Student: How does a nanobody grip a site that mixes hydrophobic side chains with small polar and acidic ones, spread across helices and loops? The target is a DUF1311 domain-containing protein from Enterobacterales, possibly a single domain of it.

Target: MNHTKIVPSLFVFIPFVLHASNPCSDIKLSAQVFLCSKVTFEHSDSELNNTYKNLLSTVRKEYSTQPDLAVEYIEKIKSSQRAWLNFRDANCAVYSFQIDEKSQAYDTAMYSCKNDMTRERIEGLKDILAQ

Starting nanobody: QVKLQESGGGLVQPGGSLRLSCASSVPVSRLFFVGWYRQAPGKQRELVAGIIRGSIINYADSVKGRFTISRDDAKNTVFLQMNSLTTEDTAVYYCNAWGLVGNDIESYWGQGTQVTVSS

Here is the predicted structure of the unmutated complex.
């Protein structure tokens, strides 16, 4: 009588839904001001990238019967965006110049400046979309 | 030093409105964060609404759709418009700001203004 019961290992997947707390919902420490500024900029930067992708996609669609013109227009949009990103970084370094670069306050100022400029650029790209 | 002065509190009936003002001694456009907090009797202070630099507005779930935070840079003032007030909104309301001091970010508080919602 040899009954070897093979018991299969049951992997129970417990889905962990990680709800990131809103770092802007309770500001009691300077580190939370920093984190709120960082997350706010990261959100705007993501929205900028999505708006930019939508713009390129719209140009491809609207110029589908004029592909050479679509290529030229897209290359000008790409060139404009690269120049703007370089300007954003340089401009915010001027804005934050008088703050110690090693301090948390410097990073907070950089994120705040970049967020302001990024919000403005999103509207600029949307204006192109509305053409 | 940043000085903050609240005004506009008072007694109001349920369903009424109030507008709170927070006057700043420095340009509000230079502050990284400006928020309205409230503390009801026996409760912890809670963030009601906030402006992060770059125009992000944050609202507590209990006040969404009823309260509006806004900023007037020409007046160096942050406002809290409070509509459809209930007795649960009774609290001391505080203005809070975070600003640059040398290489640090520091917190500043107003003295508070009482809001009482009672029939």
């Amino acid at each position: 009588m040899n009954h070897t019961k093979i018991v299969p290992s049951l992997f129970v997947f417990i889905p962990f839904v990680l709800h990131a707390s809103n770092p802007c919902s309770d500001i009691k420490l300077s580190a939370q001001v920093f984190l709120c500024s960082k997350v706010t900029f990261e959100h705007s930067d993501s929205e900028l990238n999505n708006t930019y992708k939508n713009l390129l996609s719209t140009v491809r669609k609207e110029y589908s019967t004029q592909p050479d013109l679509a290529v030229e227009y897209i290359e000008k949009i790409k060139s404009s965006q690269r120049a703007w990103l370089n300007f954003r970084d340089a401009n915010c370094a001027v804005y934050s110049f008088q703050i110690d670069e090693k301090s948390q306050a410097y990073d907070t100022a950089m994120y705040s400046c970049k967020n302001d400029m990024t919000r403005e650029r999103i509207e600029g790209l949307k204006d192109i979309l509305a053409q | 030093q940043v000085k903050l002065q609240e005004s506009g509190g008072g007694l109001v009936q349920p369903g009424g409105s109030l507008r709170l003002s927070c006057a700043s001694s420095v340009p509000v456009s230079r502050l990284f964060f400006v928020g309205w907090y409230r503390q009801a009797p026996g409760k912890q202070r809670e963030l009601v609404a906030g402006i992060i630099r770059g125009s992000i507005i944050n609202y507590a779930d209990s006040v969404k759709g009823r309260f509006t935070i806004s900023r007037d840079d020409a007046k160096n003032t942050v406002f809290l418009q409070m509509n459809s007030l209930t007795t649960e909104d009774t609290a001391v309301y505080y203005c809070n700001a975070w600003g640059l001091v040398g290489n640090d970010i520091e917190s500043y508080w107003g003295q508070g203004t009482q809001v009482t919602v009672s029939s």

Tutor: In general, it has to cover nonpolar surface without stranding polar groups away from water. All structures and outcomes here are model predictions, not experimental findings. Numbering runs sequentially along each chain, and mutations are always in the binder. Each mutant is compared with the reference, the best design so far.

Student: Do arginine in place of Gly54 and leucine in place of Trp98 damage the interface?

Tutor: No, predicted binding holds. In CDR3, Trp98 covers target Ile27 through Ser30 and Val33, whereas leucine keeps only Ser30. In CDR2, Arg54 loses glycine's backbone hydrogen bonds to target Asn115 and Asp116. New packing by binder Phe32 and Phe33 may compensate. The reference stays.

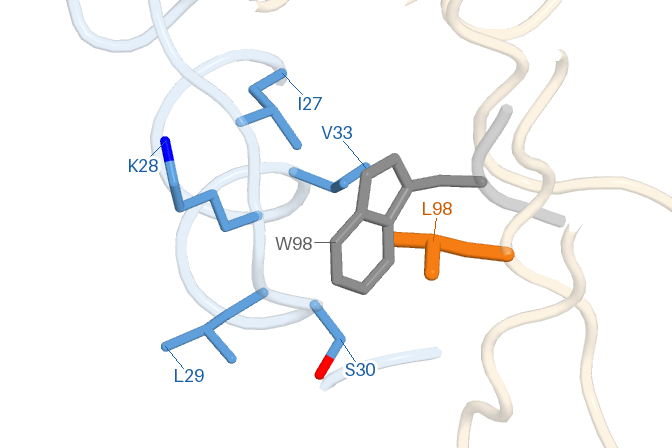
Leucine in place of Trp98 near target Ile27 and Ser30, with the old side chain gray, the new orange and target residues blue. Each close-up shows one of several predicted models, with close polar atoms joined by dashes; a bond that most other predictions lack is treated as absent in the text.

Student: With serine in place of Phe32, leucine in place of Asn58 and valine in place of Asn103, does the mutant match, exceed or fall short of the reference?

Tutor: It falls far short, with no reliable binding mode predicted. In the reference, Phe32 of CDR1 rests against target Val33, Thr108, Ala109 and Ser112, while the asparagines hydrogen-bond to target Asn22, Cys24 and Asp100. Nonpolar side chains cannot make those bonds, but no single mutation can be blamed.

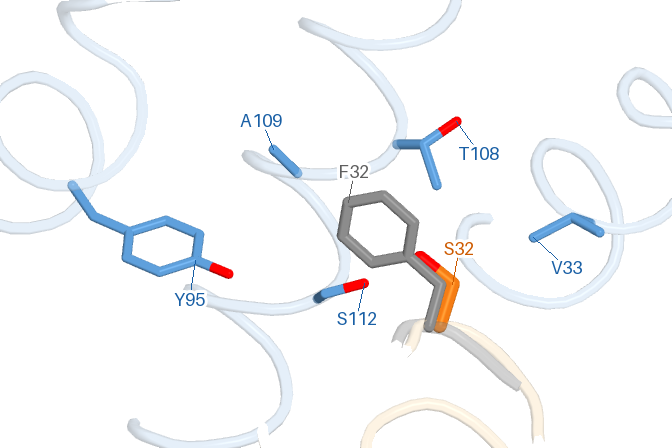
Serine in place of Phe32, overlaid on the reference pose near target Val33 and Thr108.

Student: Will leucine in place of Ile52 and threonine in place of Ile56 let the binder engage more strongly?

Tutor: No, about as strongly in the model, so neither is kept. Both lie in CDR2. Leucine covers the same helical patch, target Cys36, Ser37 and Thr40, while threonine gives up a contact with Thr40 at little apparent cost.

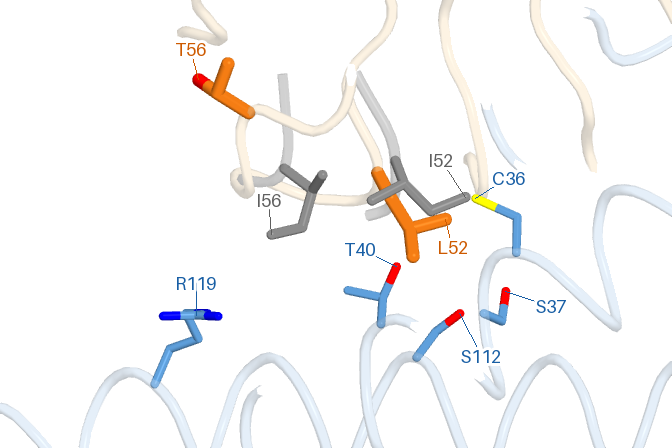
Leucine in place of Ile52 and threonine in place of Ile56, near target Cys36 and Thr40.

Student: Do tyrosine in place of Phe32 and glutamate in place of Phe33 harm the interface?

Tutor: Yes, predicted binding suffers badly, and no dependable complex emerges. Binder Phe33 normally lies against target Ile27, where burying a carboxylate could be costly. The tyrosine's hydroxyl may also contribute.

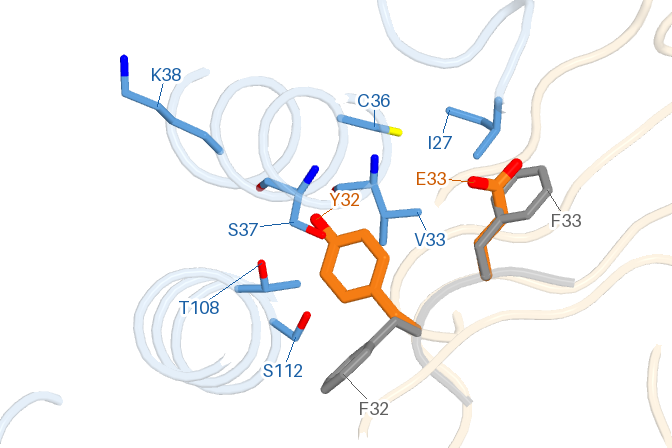
Tyrosine in place of Phe32 and glutamate in place of Phe33, overlaid on the reference pose near target Ile27 and Val33.

Student: How does a mutant with lysine in place of Phe32, aspartate in place of Asn96 and valine in place of Leu100 compare?

Tutor: It is predicted to fall far short, its placement uncertain. Lysine brings charge to an uncharged patch, and valine shortens the CDR3 side chain that meets target Ile99. Binder Asn96 has no stable target contact, so any effect there may be indirect.

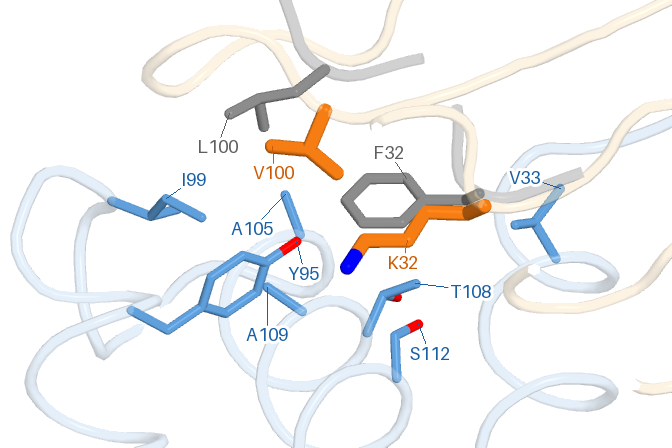
Lysine in place of Phe32 and valine in place of Leu100, overlaid on the reference pose near target Ile99 and Thr108.

Student: Will leucine in place of Gly54 and serine in place of Asn58 strengthen binding?

Tutor: No, modelled binding is about the same, and the reference stands. Leu54 trades backbone hydrogen bonds for packing against target Asp116, and Ser58 loses the bonds to target Asn22 and Cys24. Binder Ile57 now reaches that cysteine, perhaps offsetting the losses.

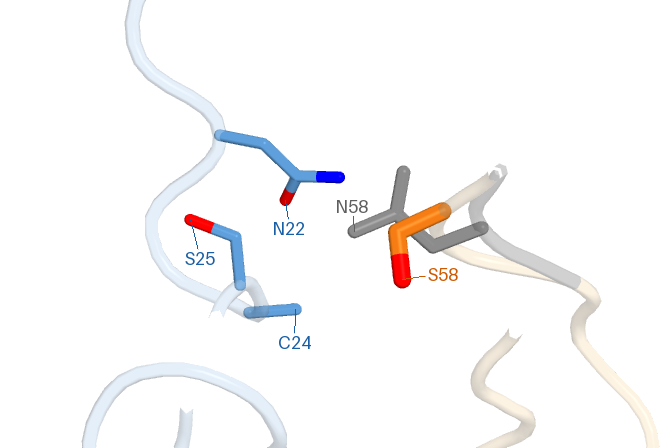
Serine in place of Asn58, near target Asn22, Cys24 and Ser25.

Student: Do leucine in place of Ile52, phenylalanine in place of Trp98 and leucine in place of Ile105 damage the interface?

Tutor: No, predicted binding benefits, and this becomes the reference. Phe98 keeps target Ile27, Leu29, Ser30 and Val33, Leu105 keeps target Val33 and Thr108, and Leu52 holds its patch. Binder Phe33 gains target Val33, and binder Ile57 gains target Cys24 and Cys36. The hydrophobic face may fit better overall, though no mutation earns the credit alone.

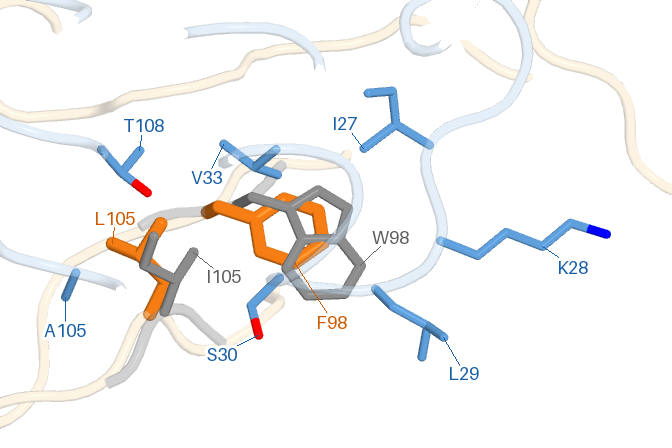
Phenylalanine in place of Trp98 and leucine in place of Ile105, near target Ile27, Val33 and Thr108.

Student: With alanine in place of Phe33 and valine in place of Leu52, is binding retained, exceeded or reduced?

Tutor: Greatly reduced, the model predicts. Alanine loses target Ile27 and only grazes Val33, while valine keeps target Cys36 but loses Ser37 and Thr40. The shorter side chains probably leave gaps.

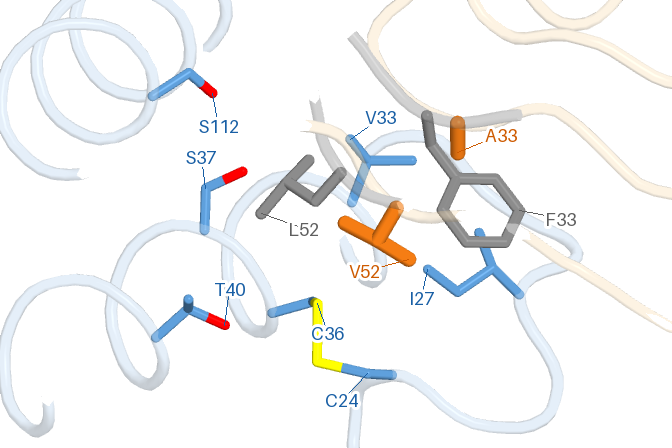
Alanine in place of Phe33 and valine in place of Leu52, near target Ile27, Val33 and Cys36.

Student: Will tryptophan in place of Phe32 and leucine in place of Ile57 tighten the grip?

Tutor: No, predicted binding is far weaker, with no convincing arrangement. Tryptophan may crowd target Thr108 and Ala109, or leucine may fit less well than isoleucine against target Cys24, Cys36 and Thr40.

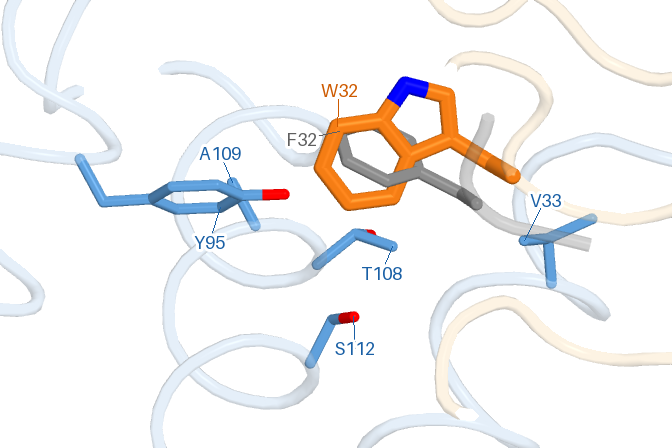
Tryptophan in place of Phe32, near target Thr108 and Ala109.

Student: Can you tell me whether lysine in place of Leu100 and phenylalanine in place of Asn103 hurt the interface?

Tutor: Yes, predicted binding suffers greatly, and the binder's position is unresolved. Lysine puts charge where leucine meets target Ile99, and phenylalanine cannot reproduce asparagine's hydrogen bond to the backbone of target Asp100. Either could matter.

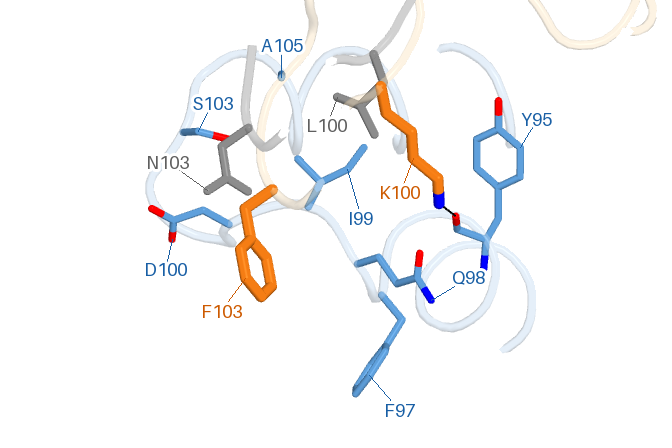
Lysine in place of Leu100 and phenylalanine in place of Asn103, near target Ile99 and Asp100.

Student: Does a mutant with lysine in place of Gly54 and valine in place of Ile56 match, exceed or trail the reference?

Tutor: It exceeds it in predicted binding, and both mutations carry forward. Lys54 lies against target Asp116, replacing a backbone hydrogen bond. Its positive charge may suit that acidic neighbor, although no salt bridge appears and the earlier Arg54 mutant shows no gain. Position 56 has no lasting contact before or after, so the cause remains uncertain.

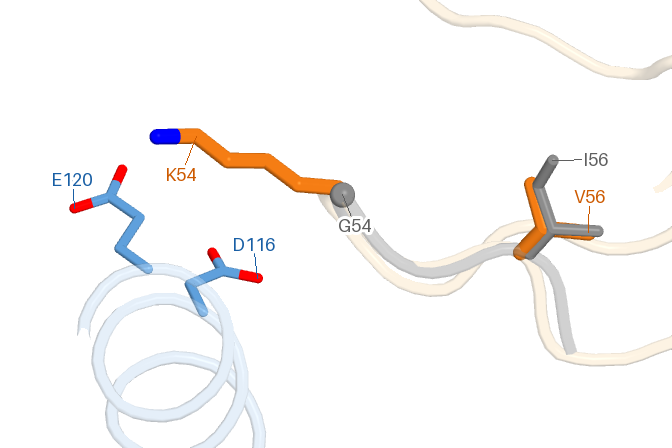
Lysine in place of Gly54 and valine in place of Ile56, with target Asp116 and Glu120.

Student: Will glycine in place of Leu52 and glutamine in place of Asp104 make the binder engage more strongly?

Tutor: No, far less strongly in the model. Glycine abandons target Ser37 and Thr40, and binder Ser55 loses its hydrogen bond to target Asn115. Position 104 in CDR3 only brushes target Ala105 either way, making the missing leucine the likelier cause.

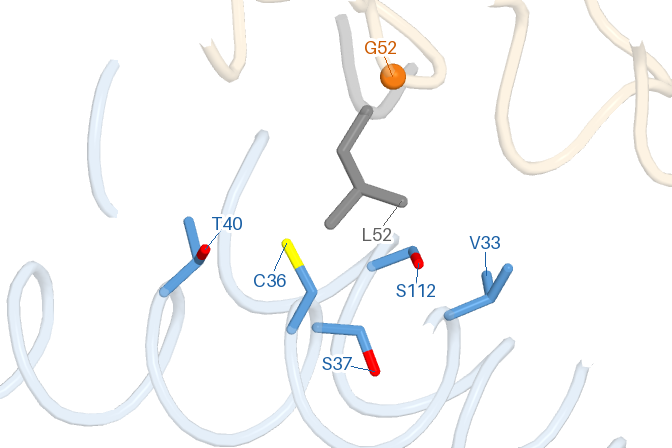
Glycine in place of Leu52, near target Ser37 and Thr40.

Student: Do valine in place of Phe32, tyrosine in place of Leu52 and phenylalanine in place of Leu105 damage the interface?

Tutor: Yes, predicted binding drops sharply, even though Tyr52 adds a hydrogen bond to target Ser37. Val32 meets target Val33, but binder positions 33 and 105 lose it, and binder Arg53 stops packing against target Tyr95. The new rings may displace their neighbors.

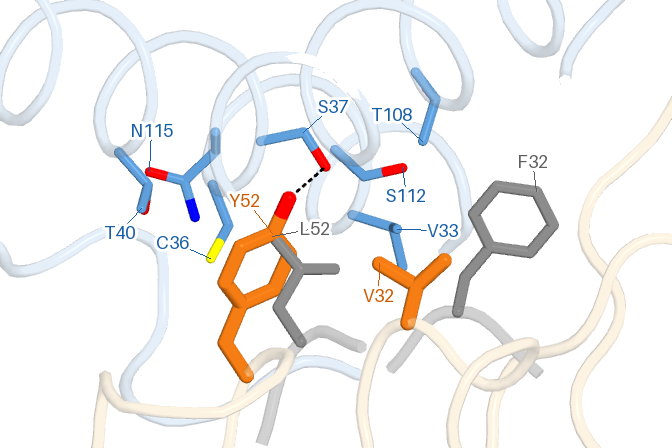
Tyrosine in place of Leu52 and valine in place of Phe32, near target Val33 and Ser37.

Student: Where do glutamate in place of Leu52 and aspartate in place of Leu100 leave binding?

Tutor: Far short of the reference, with no trustworthy complex predicted. The leucines cover target Ser37, Thr40 and Ile99, which offer no positive charge to repay stripping water from a carboxylate. That may explain the drop.

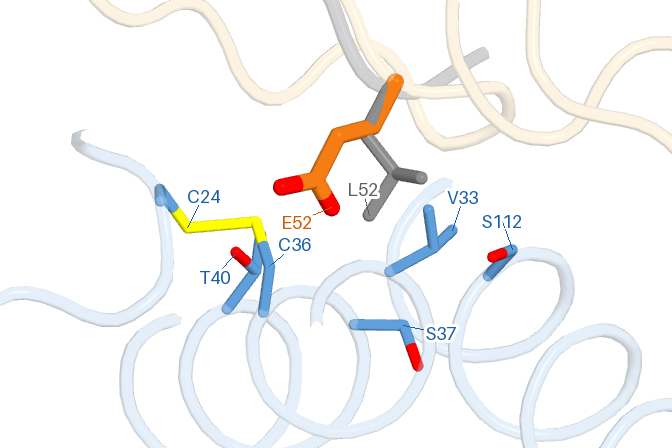
Glutamate in place of Leu52, overlaid on the reference pose near target Ser37 and Thr40.

Student: Will glutamine in place of Leu52 and threonine in place of Asn103 strengthen binding?

Tutor: No, it is predicted to weaken. Glutamine hydrogen-bonds to the backbone of target Val33 but loses Thr40, while threonine loses the bond to target Asp100. The new contacts apparently do not make up for the old.

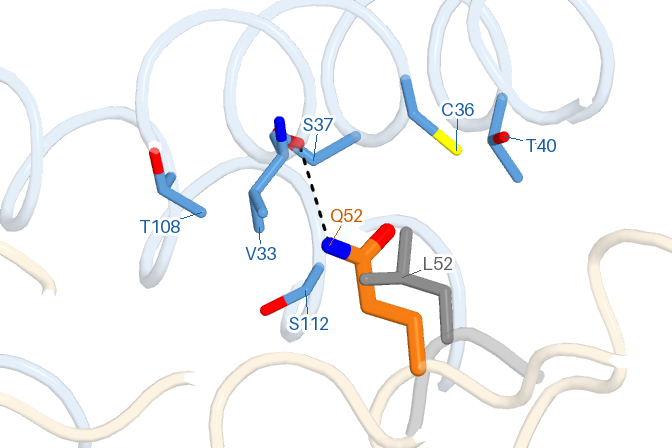
Glutamine in place of Leu52, near target Val33, Ser37 and Thr40.

Student: Do phenylalanine in place of Ile57 and aspartate in place of Phe98 harm the interface?

Tutor: Yes, severely in the model, which cannot place the binder with confidence. Aspartate probably suits target Ile27, Leu29 and Val33 poorly, and a ring at 57 may crowd target Cys24 and Cys36.

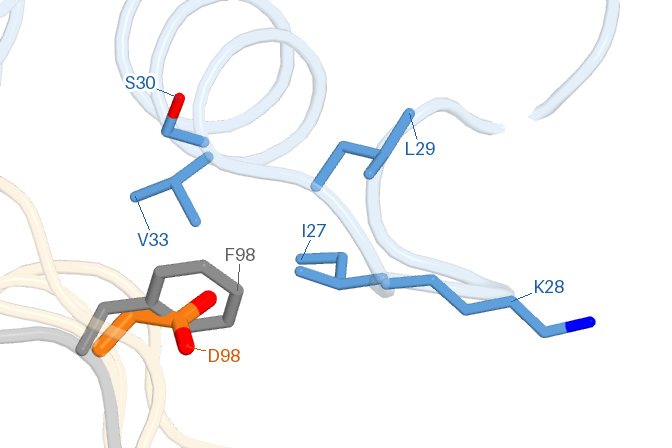
Aspartate in place of Phe98, overlaid on the reference pose near target Ile27, Leu29 and Val33.

Student: With threonine in place of Phe32 and histidine in place of Gly99, does the mutant match, exceed or fall short of the reference?

Tutor: It exceeds it in predicted binding and becomes the reference. Thr32 gives up the ring's packing against target Thr108 and Ala109 and merely skims the surface, while His99 in CDR3 makes no stable contact. Binder Leu52, Arg53 and Leu100 gain packing against target Ser112, Asp116 and Ala105, respectively. The loops may settle differently, but the mutated residues' own contacts do not explain the gain.

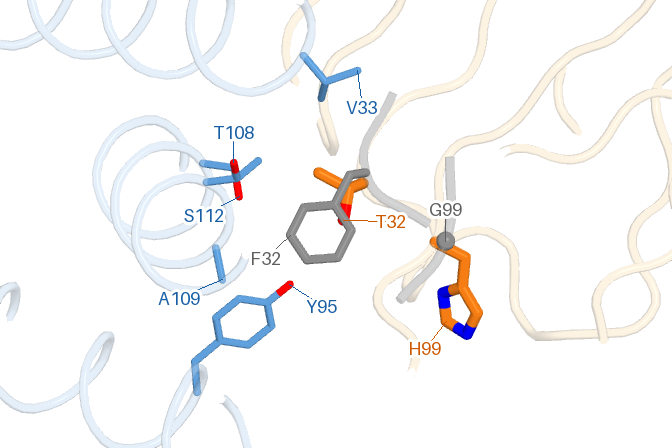
Threonine in place of Phe32 and histidine in place of Gly99, with target Val33, Thr108 and Ser112.

Student: Which design is best overall?

Tutor: That last mutant, which has a confidently modelled interface and is predicted to bind far better than the start. It carries Thr32, Leu52, Lys54, Val56, Phe98, His99 and Leu105.

Final sequence: QVKLQESGGGLVQPGGSLRLSCASSVPVSRLTFVGWYRQAPGKQRELVAGILRKSVINYADSVKGRFTISRDDAKNTVFLQMNSLTTEDTAVYYCNAFHLVGNDLESYWGQGTQVTVSS

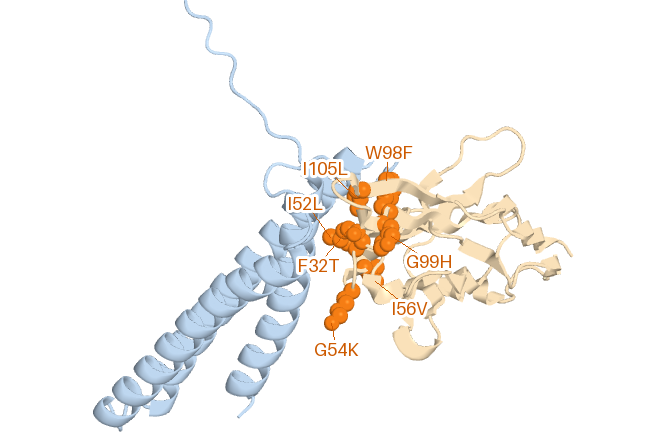
The final complex, with the target pale blue, the binder pale orange and side chains that differ from the start as orange spheres.

Student: What does this target want from a binder?

Tutor: The predictions favor a closely fitted hydrophobic face. Binder Phe33, Phe98 and Leu105 surround target Val33, with both rings also covering Ile27. Aliphatic side chains at binder positions 52 and 57 meet the helix around target Thr40, and binder Leu100 covers target Ile99.

The favored designs also keep polar anchors. Binder Tyr37 and Asn103 hydrogen-bond to the target backbone at Ile27 and Asp100, and binder Arg53 bonds to target Tyr95 and forms a salt bridge with Asp116, though positions 37 and 53 are never varied. Binder positions 54, 56 and 58 tolerate some change, and 32 needs no ring, at least alongside His99.

Because the mutations come in groups, individual effects are inferred. Still, the predictions argue against putting charge on the hydrophobic face, shrinking 33 or 52, adding bulk at 32, 52 or 57, and trading packing at 52 for a hydrogen bond.